Our target is a co-chaperone DjlA N-terminal domain-containing protein from Enterobacterales: MFGMFKKKTAAVKVELKKVENRDLMEAIVGGCLLVAAADGEIEKEETAKLDQLLRSNPRLSHYGNEITSLITRFTEQLEAGFRIGRMNILREIEDIKNDPKEAEEVFVNMLTIAEADGEIEPEEQKVLEEVGRLLGLRVEDYI

And here is our starting design, a minibinder of 94 residues: SATVAELARDVEEQRKAGSGTPALLRRARIIFTQIAIAISPDEDDIDLVGDDDDELVEAFREDIRQHEALKQQLIDNNPELREFEAAYDARRAQ

The two are predicted to dock like this:
Amino acid sequence: MFGMFKKKTAAVKVELKKVENRDLMEAIVGGCLLVAAADGEIEKEETAKLDQLLRSNPRLSHYGNEITSLITRFTEQLEAGFRIGRMNILREIEDIKNDPKEAEEVFVNMLTIAEADGEIEPEEQKVLEEVGRLLGLRVEDYI
Amino acid sequence: SATVAELARDVEEQRKAGSGTPALLRRARIIFTQIAIAISPDEDDIDLVGDDDDELVEAFREDIRQHEALKQQLIDNNPELREFEAAYDARRAQ
């Protein structure tokens, strides 16, 4: 029993910095995937990079394989019907829109993905603007 | 946190390589926002810890101090962020 007892200070601090709201985690994953798939193509290399980035994020790392499973599920939905898959993801994002801190966190993670290669492409800009309208946020306020 | 600190170091390395580009400023603004989210103390988070665990409360405050120091370093290295910070703080105050 005592071997499972971590130093209280470090363990609880990590817990306090972790996303506990699953809806927020799903919105972050979905939003970042929409940016990665902004040109209508879902490349294995891009979803692998996204998976690595999200699973290494200290706020999300406790979800582990759930992030990979969610990326797979959203990707399958987008491949089965891009318009409907995108609408499903937008509904996941909408679920947290009324918490301004959560909305901003979703948006800044999406901006991070879009900016990863140095320039934000026109199709990524359109996705950011669409989600921004949903969340009440403006791209120009953050870049 | 280590991820935000790594991103901030990447920005500084690109700046030393002669990059004062709009893309670098854009990245610095995004990193600023990530740090600002991490600094935002949540009284609900503190309440969940409880008043009788001073070590835990102090660890939380030390994490905030480290992120505040990282934010200040980012601004010092990217003075263009001062107007961005003011605008950001004004929006959050509403």

Every structure and outcome we discuss is computed, and none has been measured at the bench.

Let's look at the site. It is mostly helical, with a hydrophobic patch formed by the target's V108, L111, Y142 and I143, bordered by acidic residues: E104, E105, E115, E119 and D141. The binder lays its second helix across this surface, with I30, T33, Q34 and I37 against the patch and R26, R27 and R29 at one end. Its fourth helix adds F84, Y88 and R91, while its third reaches the target's T9, V12 and K13.

## Mutant 1: T33K+L56I

Next to the starting design, the T33K+L56I mutant is predicted to bind far worse. Originally, the binder's T33 nestles among the target's E104, V108 and Y142, and L56, in helix 3, rests on the target's T9 and V12. The mutant cannot be placed reliably, so we have no new contacts to read. A long, charged lysine may fit poorly in threonine's space, but we cannot separate the two swaps.

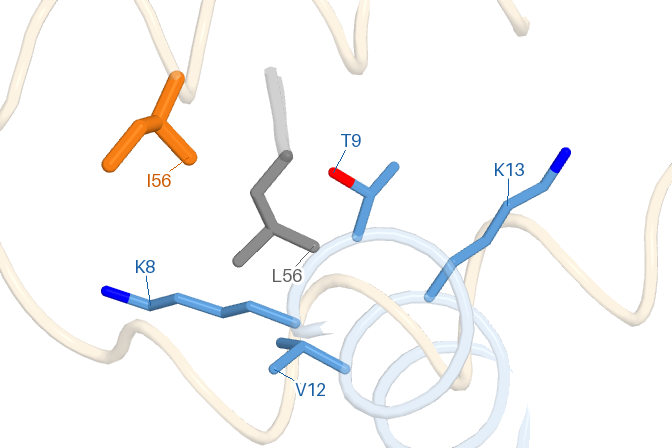
Here is L56I near the target's K8, T9, V12 and K13, with the old side chain gray, the new one orange and target residues blue. These views use one predicted model apiece and draw its polar contacts as dashes; the description keeps to bonds found in a majority of the models.

## Mutant 2: F84M

For the F84M mutant, the modelled interface is far weaker. F84, in the binder's fourth helix, lies against the target's Y142, and with methionine no convincing complex emerges. Both side chains are hydrophobic, so I suspect that the flat, rigid ring is what matters.

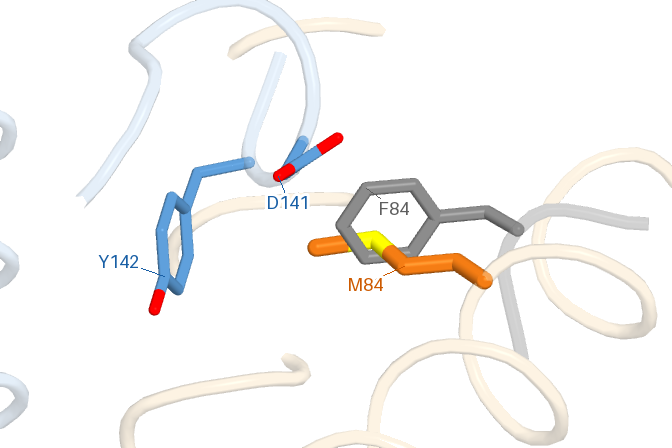
We see F84M beside the target's D141 and Y142.

## Mutant 3: R29K+I37L

With R29K+I37L, predicted binding improves. Both swaps are in helix 2. Lysine does what arginine did, touching the target's I143 and hydrogen bonding to its backbone. Leucine keeps isoleucine's contacts with the target's E104 and E105 but leaves V108, and the binder settles a different way. These contacts don't explain the gain or tell us which swap earns it. We carry both forward in the best design so far.

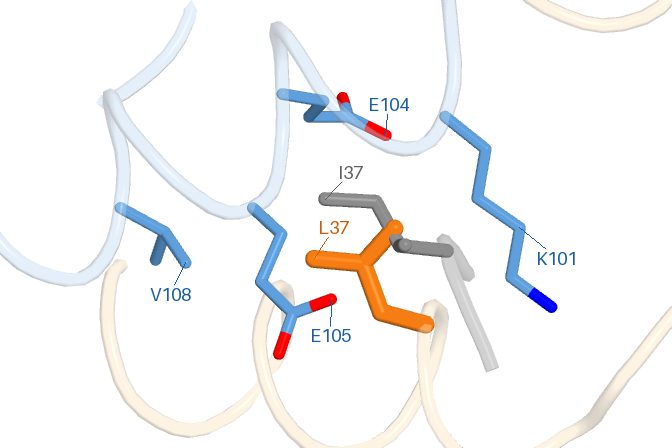
This is I37L among the target's K101, E104, E105 and V108.

## Mutant 4: A23K

The A23K swap is about neutral for computed affinity. Alanine, early in helix 2, touches the target's G118, and so does lysine. The binder moves and its L56 meets the target's T9, but the added charge finds no salt bridge partner. We keep alanine.

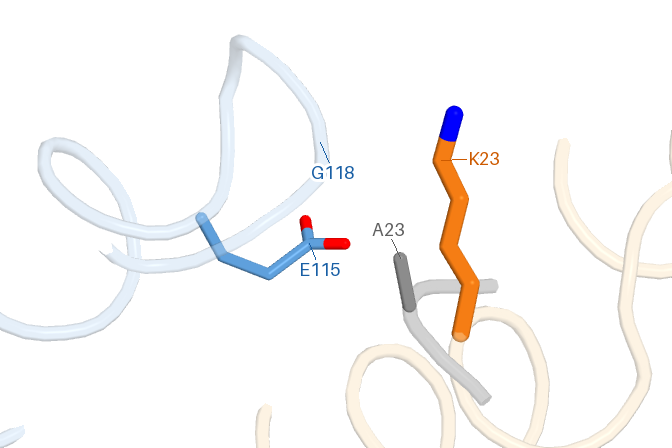
A23K appears with the target's E115 and G118.

## Mutant 5: L37E

If we give the binder L37E, it is expected to bind far worse. Leucine lies against the target's E104 and E105, whereas glutamate leaves us without a trustworthy arrangement. The likely reason is repulsion: leucine can rest on the carbon stems of those acidic side chains, but glutamate brings them another negative charge.

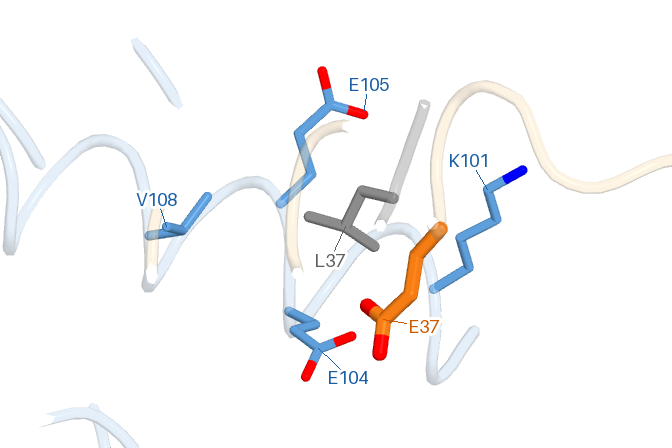
L37E is drawn with the target's K101, E104, E105 and V108.

## Mutant 6: D63E+F84L

Next to the best design so far, D63E+F84L is predicted to bind far worse. Before the swaps, D63 in helix 3 forms a salt bridge with the target's K17, and F84 still meets the target's Y142. Afterward, the binder's placement is uncertain. Losing the ring would fit what we saw with F84M, though the longer acid at 63 could also contribute.

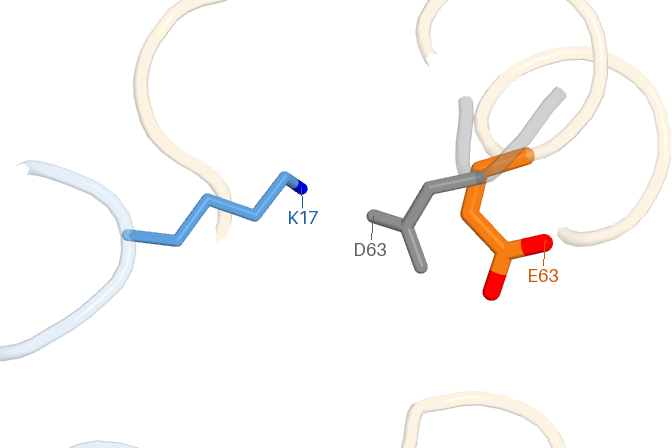
Here we have D63E and the target's K17.

## Mutant 7: Y88N

For Y88N, the computed interface is weaker. The tyrosine, in helix 4, leans on the target's E104 and hydrogen bonds to it, while asparagine only grazes D141. As the binder repositions, its R91 loses a hydrogen bond to the target's D141 backbone, T33 leaves the target's E104, and R26 replaces R27 in pairing with the target's E115. Asparagine can donate hydrogen bonds too, but it probably lacks the reach.

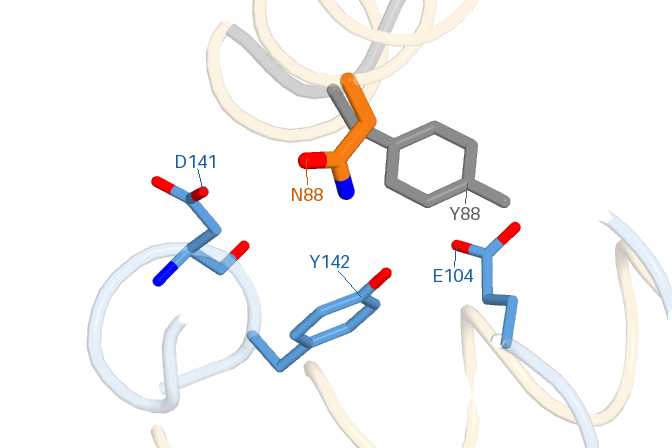
Y88N is shown with the target's E104, D141 and Y142.

## Mutant 8: I46M

With I46M, modelled binding roughly holds. Neither side chain at this helix 2 position makes lasting contact with the target, which may be why the swap matters little. The binder does move, taking its A23 off the target's G118. We stay with isoleucine.

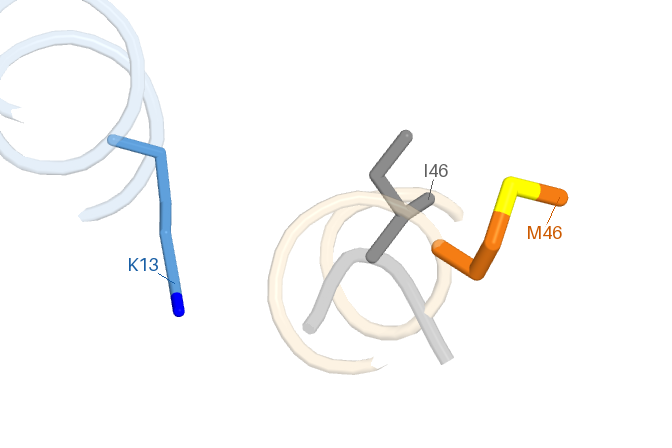
This view shows I46M and the target's K13.

## Mutant 9: R26G

The R26G swap reduces predicted affinity. Consider what this helix 2 arginine does on the target: it pairs with E119, hydrogen bonds to the G118 backbone and rests against I143. Glycine merely brushes E115, Y142 and I143. The shifted binder gains a hydrogen bond from its R27 backbone to the target's E115, and its K29 meets the target's Y142, but apparently that cannot replace a long, positive side chain at this acidic edge.

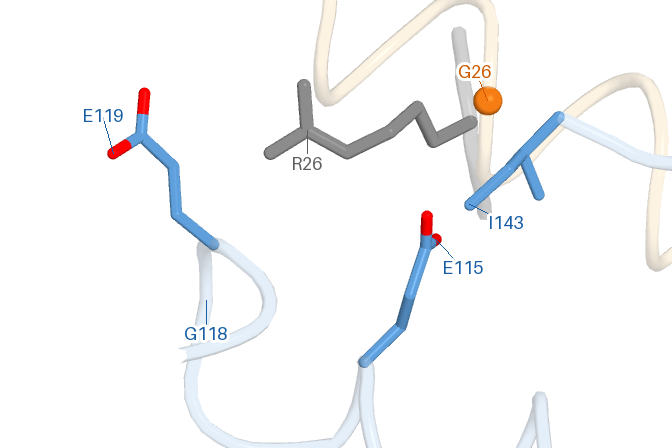
We see R26G with the target's E115, G118, E119 and I143.

## Mutant 10: E6W

Give the binder E6W, and it is expected to bind far better. The glutamate, in helix 1, has no regular partner on the target. Tryptophan lies against N57 and P58 in a target loop, and the binder adjusts so that its A2 also meets P58 and its K29 reaches the target's Y142.

Aromatic rings often stack well on proline, and this new foothold seems to outweigh the losses: the binder's A23 leaves the target's G118, R27 gives up its salt bridge to E115, and Q34 its hydrogen bond to T112. We carry E6W forward.

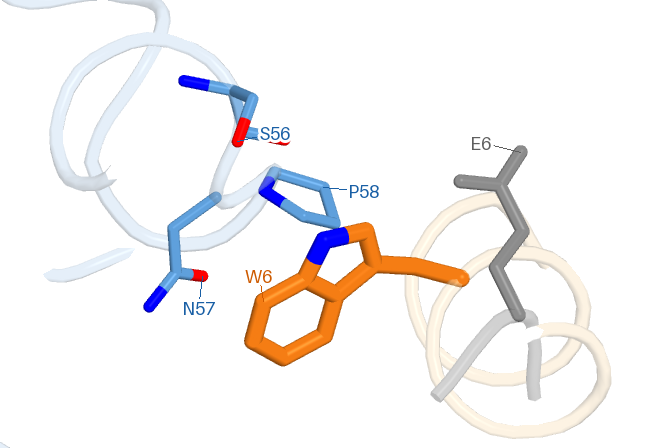
E6W appears beside the target's S56, N57 and P58.

## Mutant 11: L37F

Compared with the best design so far, the L37F mutant is predicted to bind far worse. Where leucine touches the target's E104 and E105, phenylalanine touches K101 and E105. Its neighbours on helix 2 suffer: T33 parts from the target's E104, Q34 from V108, and the S40 backbone loses its hydrogen bond to K101. My reading is that the bulky ring props the helix away from the surface.

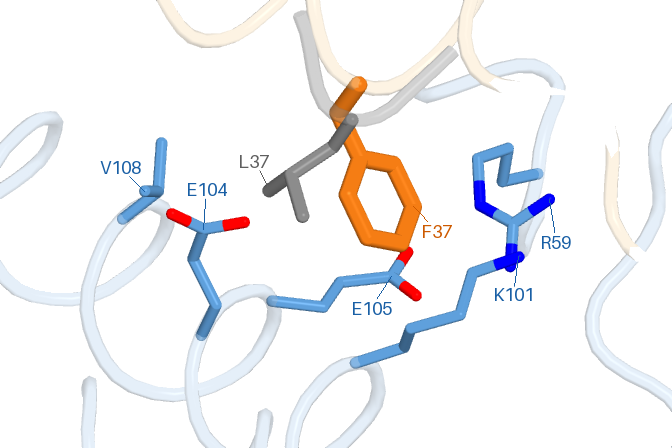
Here is L37F with the target's R59, K101, E104, E105 and V108.

## Mutant 12: S40Q

For S40Q, the modelled interface is about as strong as before. Serine, in helix 2, uses its backbone to hydrogen bond with the target's K101, and glutamine simply rests against that lysine. The binder's D42 and D44 gain salt bridges to the target's K17 and K101, respectively. So extra contacts need not add up to a gain, and we keep serine.

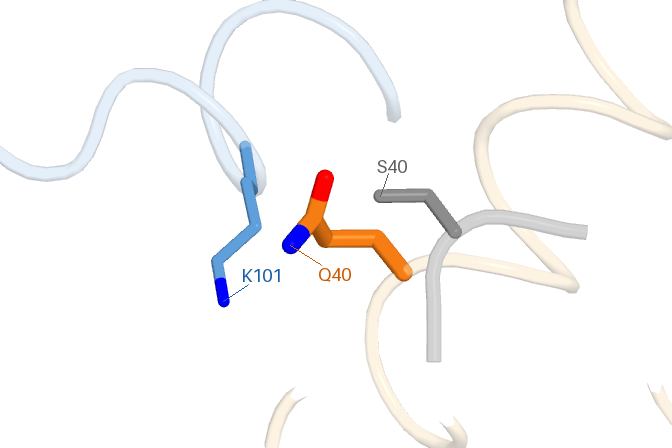
S40Q is drawn next to the target's K101.

## Mutant 13: K29M

With K29M, predicted binding worsens sharply. The helix 2 lysine lies along the target's Y142 and I143 and hydrogen bonds to the I143 backbone, at the end of the chain shown. Methionine yields no dependable binding geometry. It has similar length but lacks the positive, hydrogen-donating tip that lysine and arginine share, which is plausibly what this spot needs.

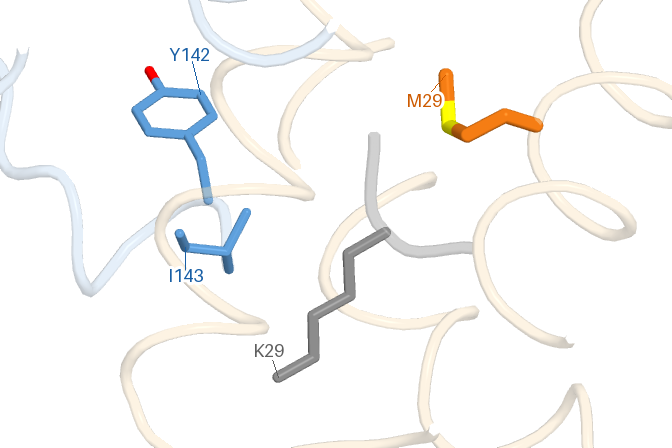
This is K29M with the target's Y142 and I143.

## Mutant 14: P41E

The P41E swap enhances computed affinity. Proline, in helix 2, makes no persistent contact, but glutamate reaches the target's R59 and forms a salt bridge. Nearby, the binder's D44 pairs with the target's K101, its D45 takes over the target's K17 from D63, and its S40 now bonds to K101 through the side chain instead of the backbone. An acid appears to suit this basic region, and removing proline may also relax the helix. We carry P41E forward.

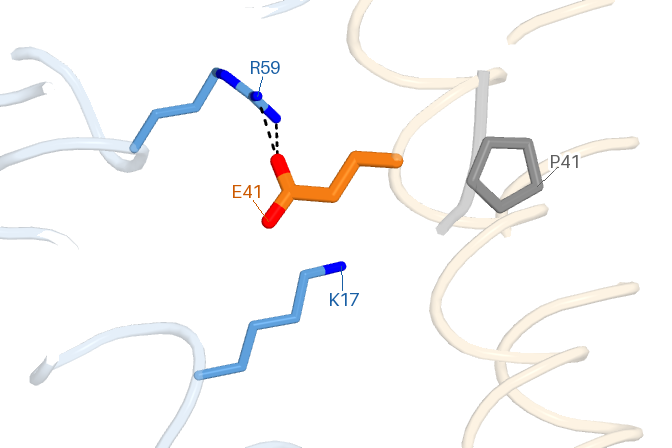
P41E is shown with the target's K17 and R59.

## Mutant 15: W6Q+L37N

If the binder takes W6Q+L37N, we expect it to bind far worse. Glutamine loses tryptophan's hold on the target's N57 and P58. Asparagine turns from the target's E104 and E105 to K101, hydrogen bonding to its backbone. The binder's K29 and R91 find new contacts, but its R26 lets go of the target's E115, G118 and E119. Both swaps trade hydrophobic surface for a polar amide, and either could be responsible.

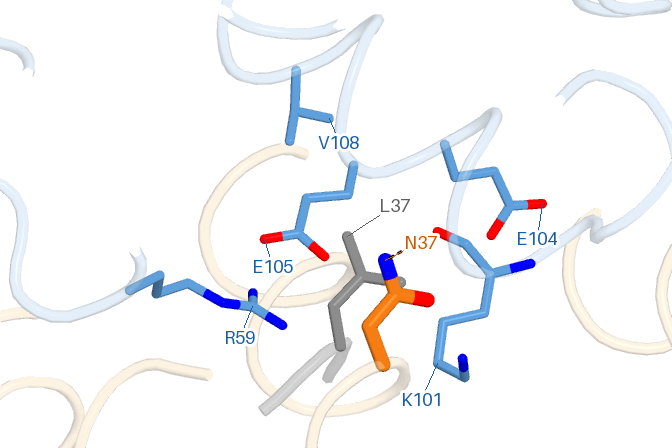
We see L37N among the target's R59, K101, E104, E105 and V108.

## Mutant 16: S40Q

Next to the best design so far, which now carries E41, S40Q is predicted to bind about equally well. Glutamine still touches the target's K101 but drops serine's hydrogen bond, while the binder's E41 gains a salt bridge to that lysine. The binder's R92 loses both an attraction to the target's E104 and an unfavorable approach to K101. The changes seem to cancel, and serine stays.

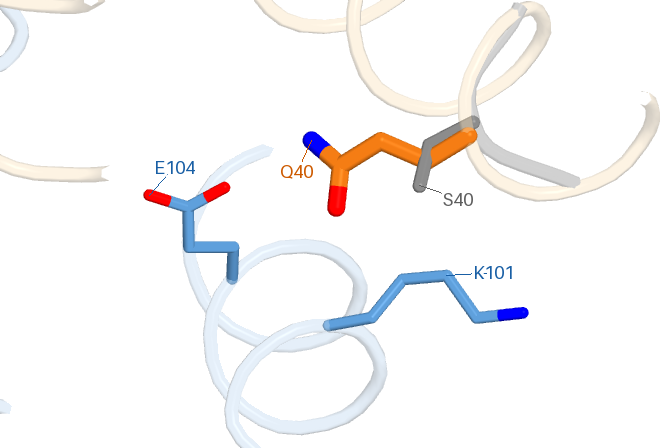
Here S40Q appears with the target's K101 and E104.

## What this target wants

The best design overall carries E6W+R29K+I37L+P41E, and is predicted to bind far better than the start, through a confidently modelled interface.

Here is its sequence: SATVAWLARDVEEQRKAGSGTPALLRRAKIIFTQIALAISEDEDDIDLVGDDDDELVEAFREDIRQHEALKQQLIDNNPELREFEAAYDARRAQ

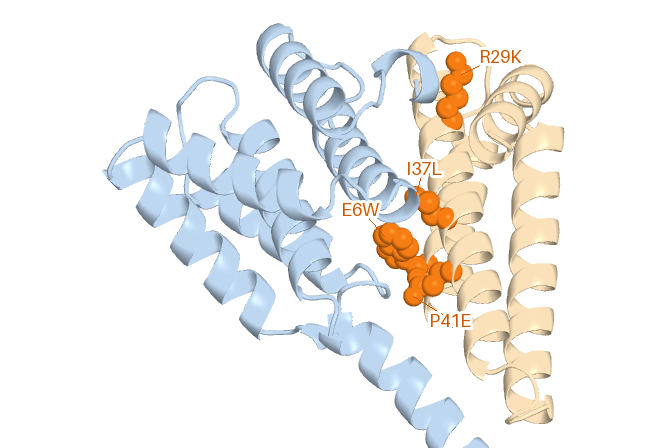
The whole final complex shows the target in pale blue, the binder in pale orange and the side chains that differ from the start as orange spheres.

So what do the predictions favor? They favor a helix over the target's hydrophobic patch, carried by the binder's I30, T33 and Q34, though no mutant tests those alone. At binder position 37 they favor a medium-sized aliphatic side chain such as leucine. Around that helix they favor aromatic rings: W6 on the target's N57 and P58, F84 on its Y142, and Y88 bonding to its E104.

Charge is best matched locally. The models favor arginine at binder position 26 for the target's E115 and E119, lysine or arginine at 29 for its I143 backbone, and glutamate at 41 for its R59. The swaps tried at 23, 40 and 46 make little predicted difference. What the predictions tell us to avoid is an acid or a bulky ring at 37, removing the positive side chain at 26 or 29, and giving up the ring at 84 or 88.